# Editing an antibody against an archaeal tetratricopeptide repeat protein

Picture a row of loops and the helices beside them, with acidic side chains scattered among greasy and aromatic ones. That was the surface our antibody Fv covered on its target, an archaeal tetratricopeptide repeat protein. Every structure and outcome here was computed, and none was measured in an assay.

The target: MTGLFGKKSNKKESSVRNQMKELRKLVKDKQYDKAIKVGDGILRKTPHNHDVHFIIGGIYYMRGKLKTALIHFDEALKIGEYDPDVLLLKANAHFKLGQIKDSIASCEKLKEIDPKNKSLKELESKIQQRNKN

The starting binder: VH: EVQLQESGPSLVKPSQTLSLTCSVTGDSFTSNFWSWIRKFPGNKLEYMGYINSSGSTYYHPSLKSRISITRDTSKNQHYLQLSSVTTEDTATYYCANYKLDYWGEGTLVTVSA VL: DIVLTQSPATLSVTPGDSVSLSCRASQSVKMSLHWYQQKSHESPRLLIKYAFELMSGIPSRFSGSGSGTDFTLSINSVETEDFGMYFCQQSNKLLWTFGGGTKLEIK

Predicted starting complex, target first:
């Protein structure tokens, strides 16, 4: 059975690699609808794919689909807990949704590795202003 | 593609400070975290620390009293200083990004009298 | 510190053989386990990130599996350019740590 599982695993990973190349090209070319479709296909085969969650979450974030973006950011962070790019996107997404406690929590996680991050400071300033208003 | 290159003296005397430069080039220069790693004789790899996007640092606990990682963002360079070296600091030194998917070529530094 | 224990220390094979290299973590690293190849006089090369995500340009004969504490790097039909050192590395908790390596050598 090991050989059958190994062969099946290699075929799945080879297919995913080709789809990843296509995904990155589509994102570079700003063909976001097609990119999401390809990314969803990759996730059906490999649901714990960090980079696909990061890419697809980023697309939804840019489109203002913030709740959907957060689903993907949360999956990426389950895989790589201390990804500074994903943490910042998550913090901003929560802020835009008015979910201030969740935004602060993501900021605190980022602070563990980059406490004086410029984008983090900018977001914390926005949080303070919203709380005053 | 990000490219990294270490430079500096290949021979350092005990009790002196080891100083290395990492030069970074490439159109994917978006990472603000830069790492130093060393490989001892016998193939043991040790993560030494990083400098983050704000210029703050993380250091290996056993090196904390002797290590300094700094940068010059106008030159796209970051630097390693390791003070009070001994022969046990003889290693190949690498610079890399935070996720360790881009590595320099490495430079052997020998600490010898 | 999270200790990564690689086994075997040395693996002697003939080109065409299929092999598996083990990496075990002293505590869960979830999926934040990465595999590197280092040939003589070269820098480490990232093969697989996040347990199974094959890097661009790496041959499909390489694959990764596992999560938590037990991880495997598999090479299906070893080729002559595959001989060298293989290291695992975790990024789940600072300090980042590396395994002691497995030397893949010709029999």
């Amino acid at each position: 059975m090991t050989g059958l599982f190994g062969k099946k695993s290699n075929k799945k990973e080879s297919s995913v690699r080709n789809q990843m190349k296509e995904l990155r090209k589509l994102v570079k070319d700003k063909q976001y609808d097609k990119a999401i479709k390809v990314g969803d296909g990759i996730l059906r085969k490999t649901p714990h794919n960090h980079d696909v969650h990061f890419i697809i979450g980023g697309i939804y974030y840019m489109r203002g689909k913030l709740k959907t973006a957060l689903i993907h950011f949360d999956e990426a962070l389950k895989i790589g807990e201390y990804d500074p790019d994903v943490l910042l996107l998550k913090a901003n997404a929560h802020f835009k949704l008015g979910q201030i406690k969740d935004s602060i929590a993501s900021c605190e996680k980022l602070k563990e590795i980059d406490p004086k991050n410029k984008s983090l400071k900018e977001l914390e300033s926005k949080i303070q202003q919203r709380n005053k208003n | 593609e990000v490219q990294l290159q270490e430079s500096g003296p290949s021979l350092v005397k005990p009790s002196q400070t080891l100083s290395l430069t990492c030069s970074v080039t490439g159109d994917s220069f978006t990472s603000n975290f830069w790492s130093w790693i060393r490989k001892f004789p016998g193939n043991k790899l040790e993560y030494m620390g990083y400098i983050n996007s704000s210029g703050s640092t993380y250091y290996h606990p056993s090196l904390k009293s002797r290590i300094s990682i700094t940068r010059d963002t106008s030159k796209n360079q970051h630097y390693l200083q390791l003070s009070s070296v001994t022969t046990e600091d003889t290693a190949t030194y690498y610079c890399a990004n935070y996720k360790l998917d881009y590595w320099g070529e490495g430079t052997l530094v020998t600490v010898s009298a | 510190d999270i200790v990564l224990t690689q086994s075997p220390a040395t693996l002697s094979v003939t080109p065409g053989d299929s092999v598996s290299l083990s990496c075990r973590a002293s505590q869960s690293v979830k999926m934040s386990l990465h595999w590197y190849q280092q040939k003589s006089h070269e820098s480490p090369r990232l093969l697989i990130k996040y347990a199974f995500e094959l890097m661009s340009g790496i041959p499909s004969r390489f694959s990764g599996s596992g999560s938590g504490t037990d991880f495997t790097l598999s090479i299906n039909s070893v080729e002559t350019e595959d001989f060298g050192m293989y290291f695992c590395q975790q990024s789940n908790k600072l300090l980042w740590t590396f395994g002691g390596g497995t030397k893949l050598e010709i029999k």

Binder residues carry HC or LC, for heavy or light chain, and are numbered sequentially along each chain; the rest are the target's. Initially, HC gripped Tyr82 to Pro84 and Ile113 to Lys116, while LC covered His48 to Asp51 and Ile79 to Glu81. Each variant was compared with the parent sequence, the best design up to then.

## HC K99S

The predicted effect of HC K99S was reduced engagement. In CDR-H3, HC Lys99 had formed a salt bridge with Asp83. The serine variant yielded no reliable pose, so I can only suggest that the side chain was too short to reach.

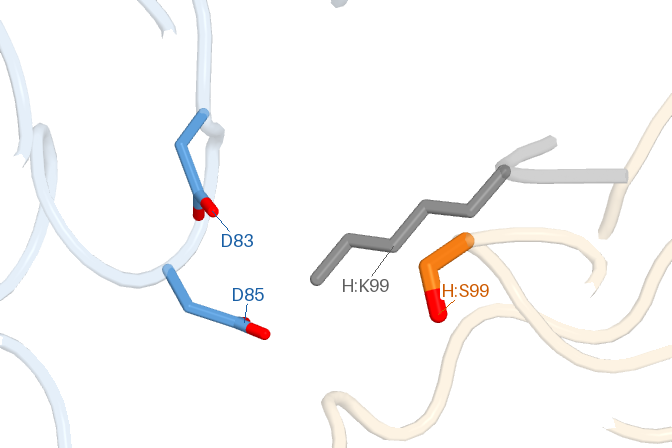
HC K99S near Asp83 and Asp85, with the old side chain gray, the new one orange and target residues blue. These views use one predicted model apiece and draw its polar contacts as dashes; the description keeps to bonds found in a majority of the models.

## HC N52W

With HC N52W, the modelled complex was about as stable as before. In CDR-H2, tryptophan kept asparagine's hydrogen bond to the Ile113 backbone, lost the one to Asp114 and leaned against Pro84. HC Phe33 lost its hold on Pro84 and Asp114, and the HC Lys99 salt bridge disappeared. Gains and losses apparently cancelled, and the parent sequence stayed.

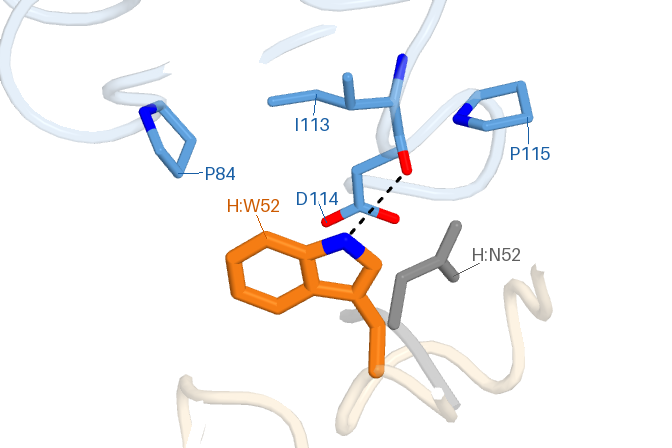
HC N52W beside Pro84, Ile113 and Asp114.

## HC S56P and LC S32G

Together, HC S56P and LC S32G made predicted binding far weaker. HC Ser56 in CDR-H2 had grazed Lys116, and LC Ser32 in CDR-L1 had hydrogen-bonded to the Ile79 backbone. No trustworthy pose emerged. Proline restricts a loop and glycine loosens one, so either could have been responsible.

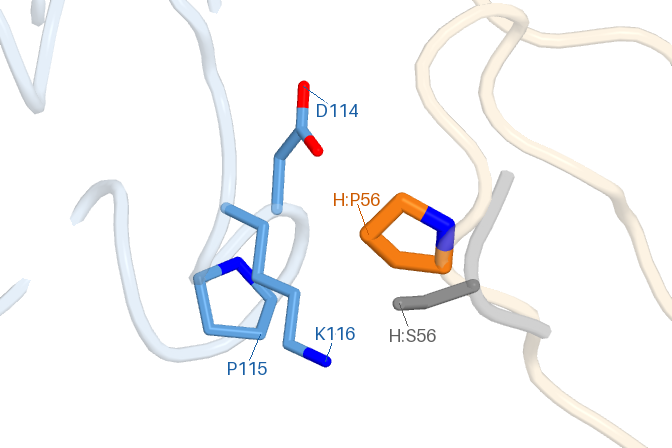
HC S56P near Asp114, Pro115 and Lys116, overlaid on the earlier design's pose.

## HC S53A

The HC S53A variant was predicted to be a far worse binder than the parent sequence. Alanine removed the CDR-H2 hydroxyl that had hydrogen-bonded to Asp114. That loss may have mattered, but the pose was too uncertain to tell.

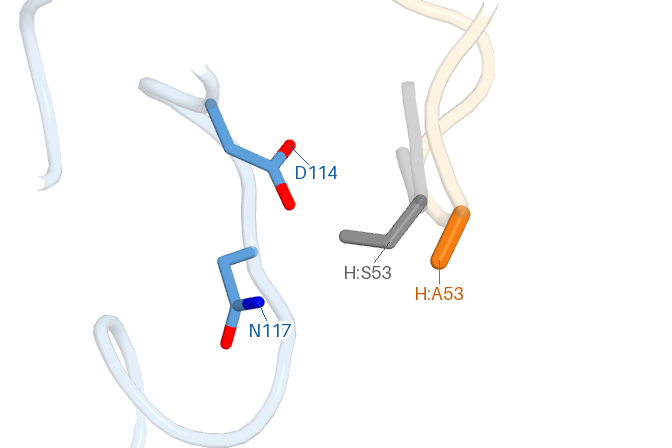
HC S53A near Asp114 and Asn117, overlaid on the earlier design's pose.

## LC S32M

In silico, LC S32M looked like a large downgrade, with no dependable pose. Serine had sat within hydrogen-bonding distance of the Ile79 backbone, so my inference is that methionine was too bulky for the space.

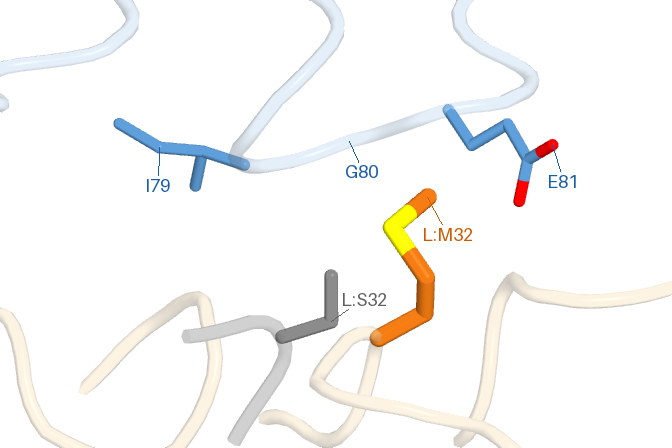
LC S32M beside Ile79, Gly80 and Glu81.

## HC K99Y

For HC K99Y, computed engagement improved. Tyrosine exchanged the salt bridge with Asp83 for a hydrogen bond. Set beside the serine result, this suggests that reaching Asp83 with a polar group mattered more than charge. This variant became the parent sequence.

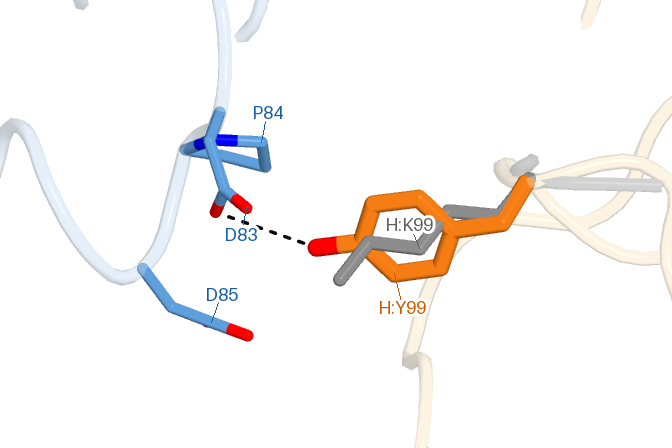
HC K99Y beside Asp83, Pro84 and Asp85.

## HC T30R

Once the binder acquired HC T30R, the predicted complex was far more stable. In CDR-H1, threonine had made no lasting contact. Arginine lay against Phe54 and formed salt bridges with Asp83 and Asp85, while neighbouring HC Ser31 gained hydrogen bonds to Asp85. A long, positive side chain seemed well matched to this acidic patch, and the edit was carried forward.

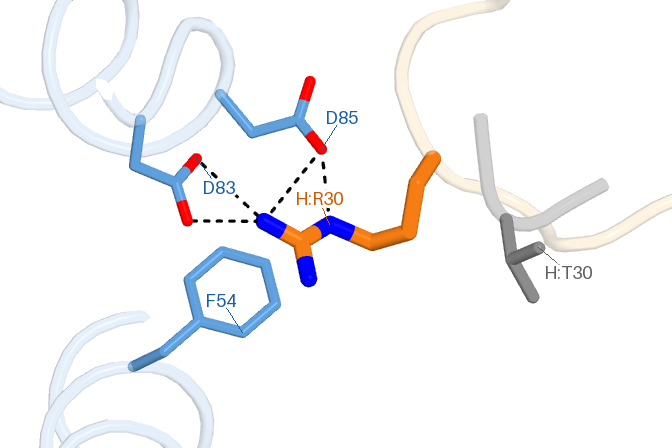
HC T30R with Phe54, Asp83 and Asp85.

## HC S54R and LC F52Y

On this prediction, HC S54R with LC F52Y made binding far weaker. In CDR-H2, arginine kept serine's contact with Lys116 and added one with Asn117, plus a salt bridge to Asp114. In CDR-L2, phenylalanine had rested against Thr46 and His48, whereas tyrosine held no stable contact. I cannot separate the edits, but notice that a new salt bridge did not guarantee a gain.

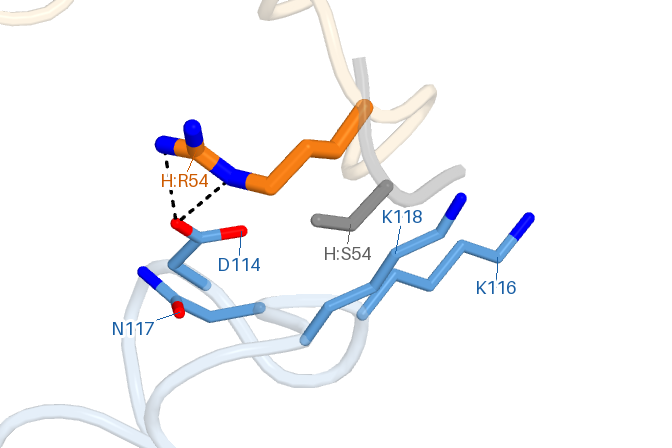
HC S54R among Asp114, Lys116, Asn117 and Lys118.

## LC S32A and LC L54E

The variant with LC S32A and LC L54E was a better predicted binder than the parent sequence. Alanine gave up the hydrogen bond to Ile79 and only brushed it. In CDR-L2, leucine had scarcely met Arg17, whereas glutamate formed a salt bridge with it, despite the like charge of nearby Glu13. LC Phe52 also gained contact with Asn49, and LC Glu53 a hydrogen bond to the Asp51 backbone. Neither edit was tried alone, so the credit belonged to the pair, and both were kept.

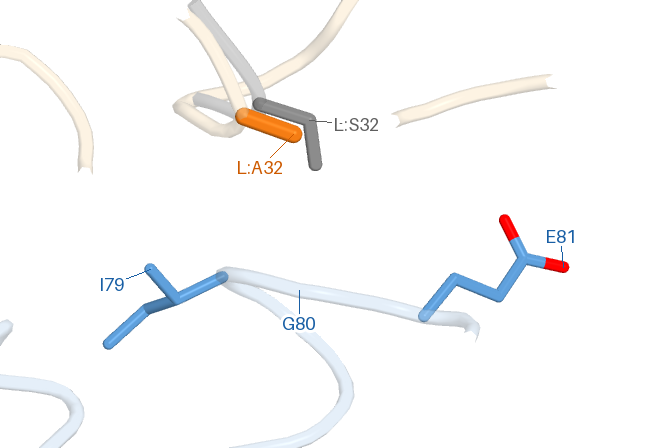
LC S32A beside Ile79, Gly80 and Glu81.

## HC R30G and LC Y50F

Combining HC R30G and LC Y50F reduced predicted engagement. Glycine lost both salt bridges and the Phe54 contact, and only skimmed Asp85. In CDR-L2, phenylalanine covered His50, Ile79 and Gly80 as tyrosine had. The contacts pointed toward the missing arginine, though this pair could not establish that.

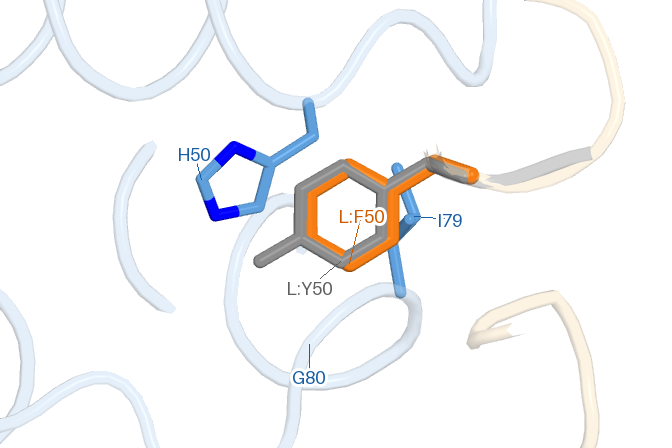
LC Y50F against His50, Ile79 and Gly80.

## LC L94I

With LC L94I, computed stability was essentially unchanged. In CDR-L3, leucine had just reached Ile113, while isoleucine nestled against both Ile113 and Tyr82. HC Tyr50 also settled against Ile113, and LC Glu54 no longer sat near Glu13. These favorable-looking contacts did not explain the flat result, and the edit was dropped.

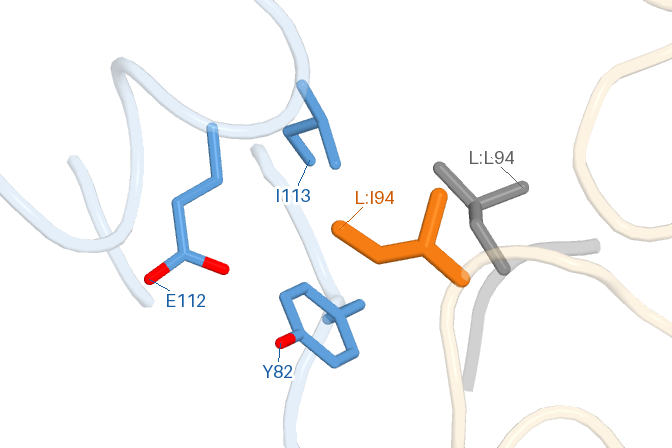
LC L94I near Tyr82, Glu112 and Ile113.

## HC R30S

HC R30S made predicted binding weaker. Serine retained none of arginine's contacts, HC Ser31 lost its hydrogen bonds to Asp85, and LC Met31 lost His48. A new hydrogen bond from HC Tyr99 to Asp85 apparently could not compensate. This single edit supported the case for length and positive charge here.

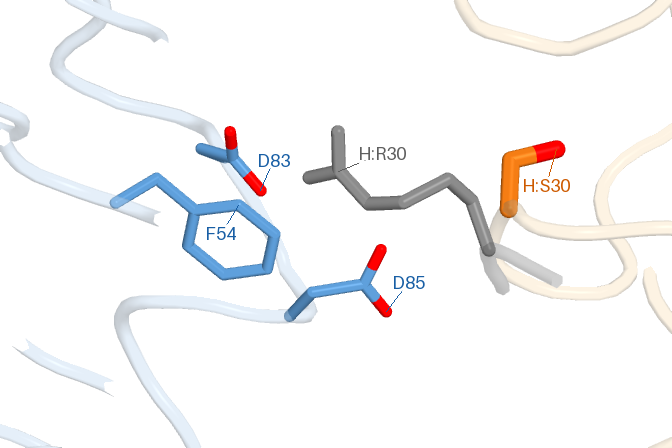
HC R30S near Phe54, Asp83 and Asp85.

## LC M31L

The LC M31L variant was about as good a predicted binder as the parent sequence. In CDR-L1, leucine lay against His48 and Ile79 just as methionine had, although LC Phe52 lost Asn49. Either hydrophobic side chain seemed to serve, and methionine stayed.

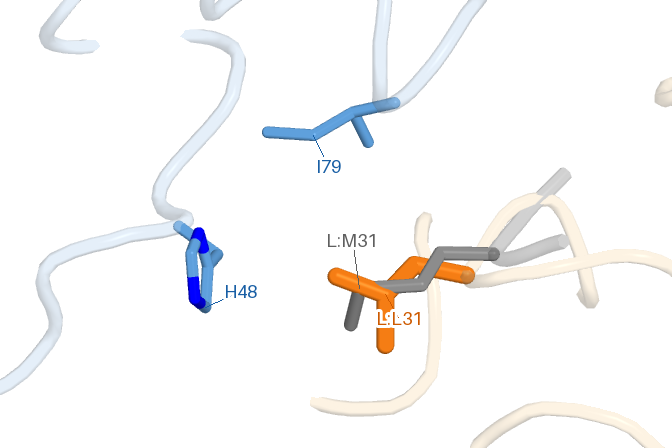
LC M31L against His48 and Ile79.

## LC N92S

In silico, LC N92S looked like a wash. At this CDR-L3 position, asparagine and serine both made only glancing contact with Glu81 and Tyr82, so there was probably little to gain or lose. LC Met31 lost contact with His48, and the edit was not kept.

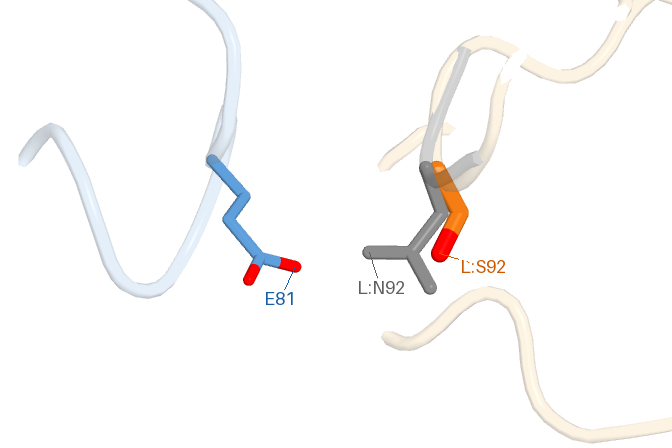
LC N92S near Glu81.

## What this target wants

The best design carried HC T30R, HC K99Y, LC S32A and LC L54E. It was predicted to bind far better than the start, through a confidently modelled interface.

Its sequence: VH: EVQLQESGPSLVKPSQTLSLTCSVTGDSFRSNFWSWIRKFPGNKLEYMGYINSSGSTYYHPSLKSRISITRDTSKNQHYLQLSSVTTEDTATYYCANYYLDYWGEGTLVTVSA VL: DIVLTQSPATLSVTPGDSVSLSCRASQSVKMALHWYQQKSHESPRLLIKYAFEEMSGIPSRFSGSGSGTDFTLSINSVETEDFGMYFCQQSNKLLWTFGGGTKLEIK

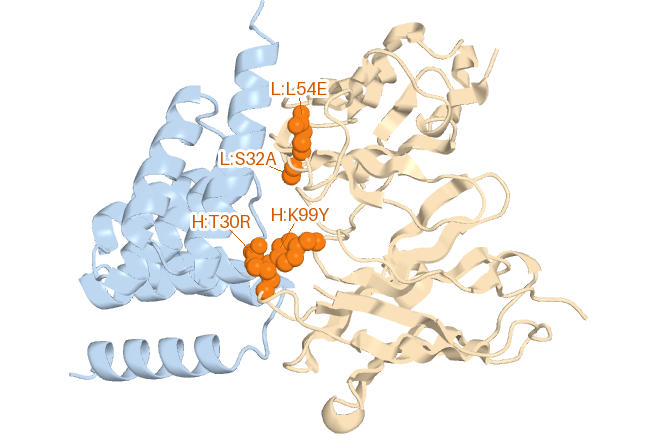
The whole final complex, with the target pale blue, the binder pale orange and side chains that differ from the start as orange spheres.

The predictions favor building around Asp83, Pro84 and Asp85. That means a long, positive arginine at HC 30, reaching both carboxylates and Phe54, and a tyrosine at HC 99, hydrogen-bonding to Asp83 and lying against Pro84. HC Phe33 and HC Tyr98 completed the aromatic cover over that proline.

Near Asp114, the predictions favor keeping the small polar residues of CDR-H2, although HC 52 tolerated tryptophan. Serine was preferred to alanine at HC 53, but its hydrogen bond was absent from the final model, leaving the reason uncertain.

On LC, they favor a hydrophobic residue at 31 and aromatics at 50 and 52, spanning His48, His50 and Ile79. LC Lys30 and LC Lys49 paired with Glu81 and Asp51. Alanine at LC 32 and an Arg17-facing glutamate at LC 54 were favored as a pair.

Finally, the predictions argue against short side chains at HC 30 and HC 99, bulk at LC 32, and the pairings of HC S56P with LC S32G and HC S54R with LC F52Y.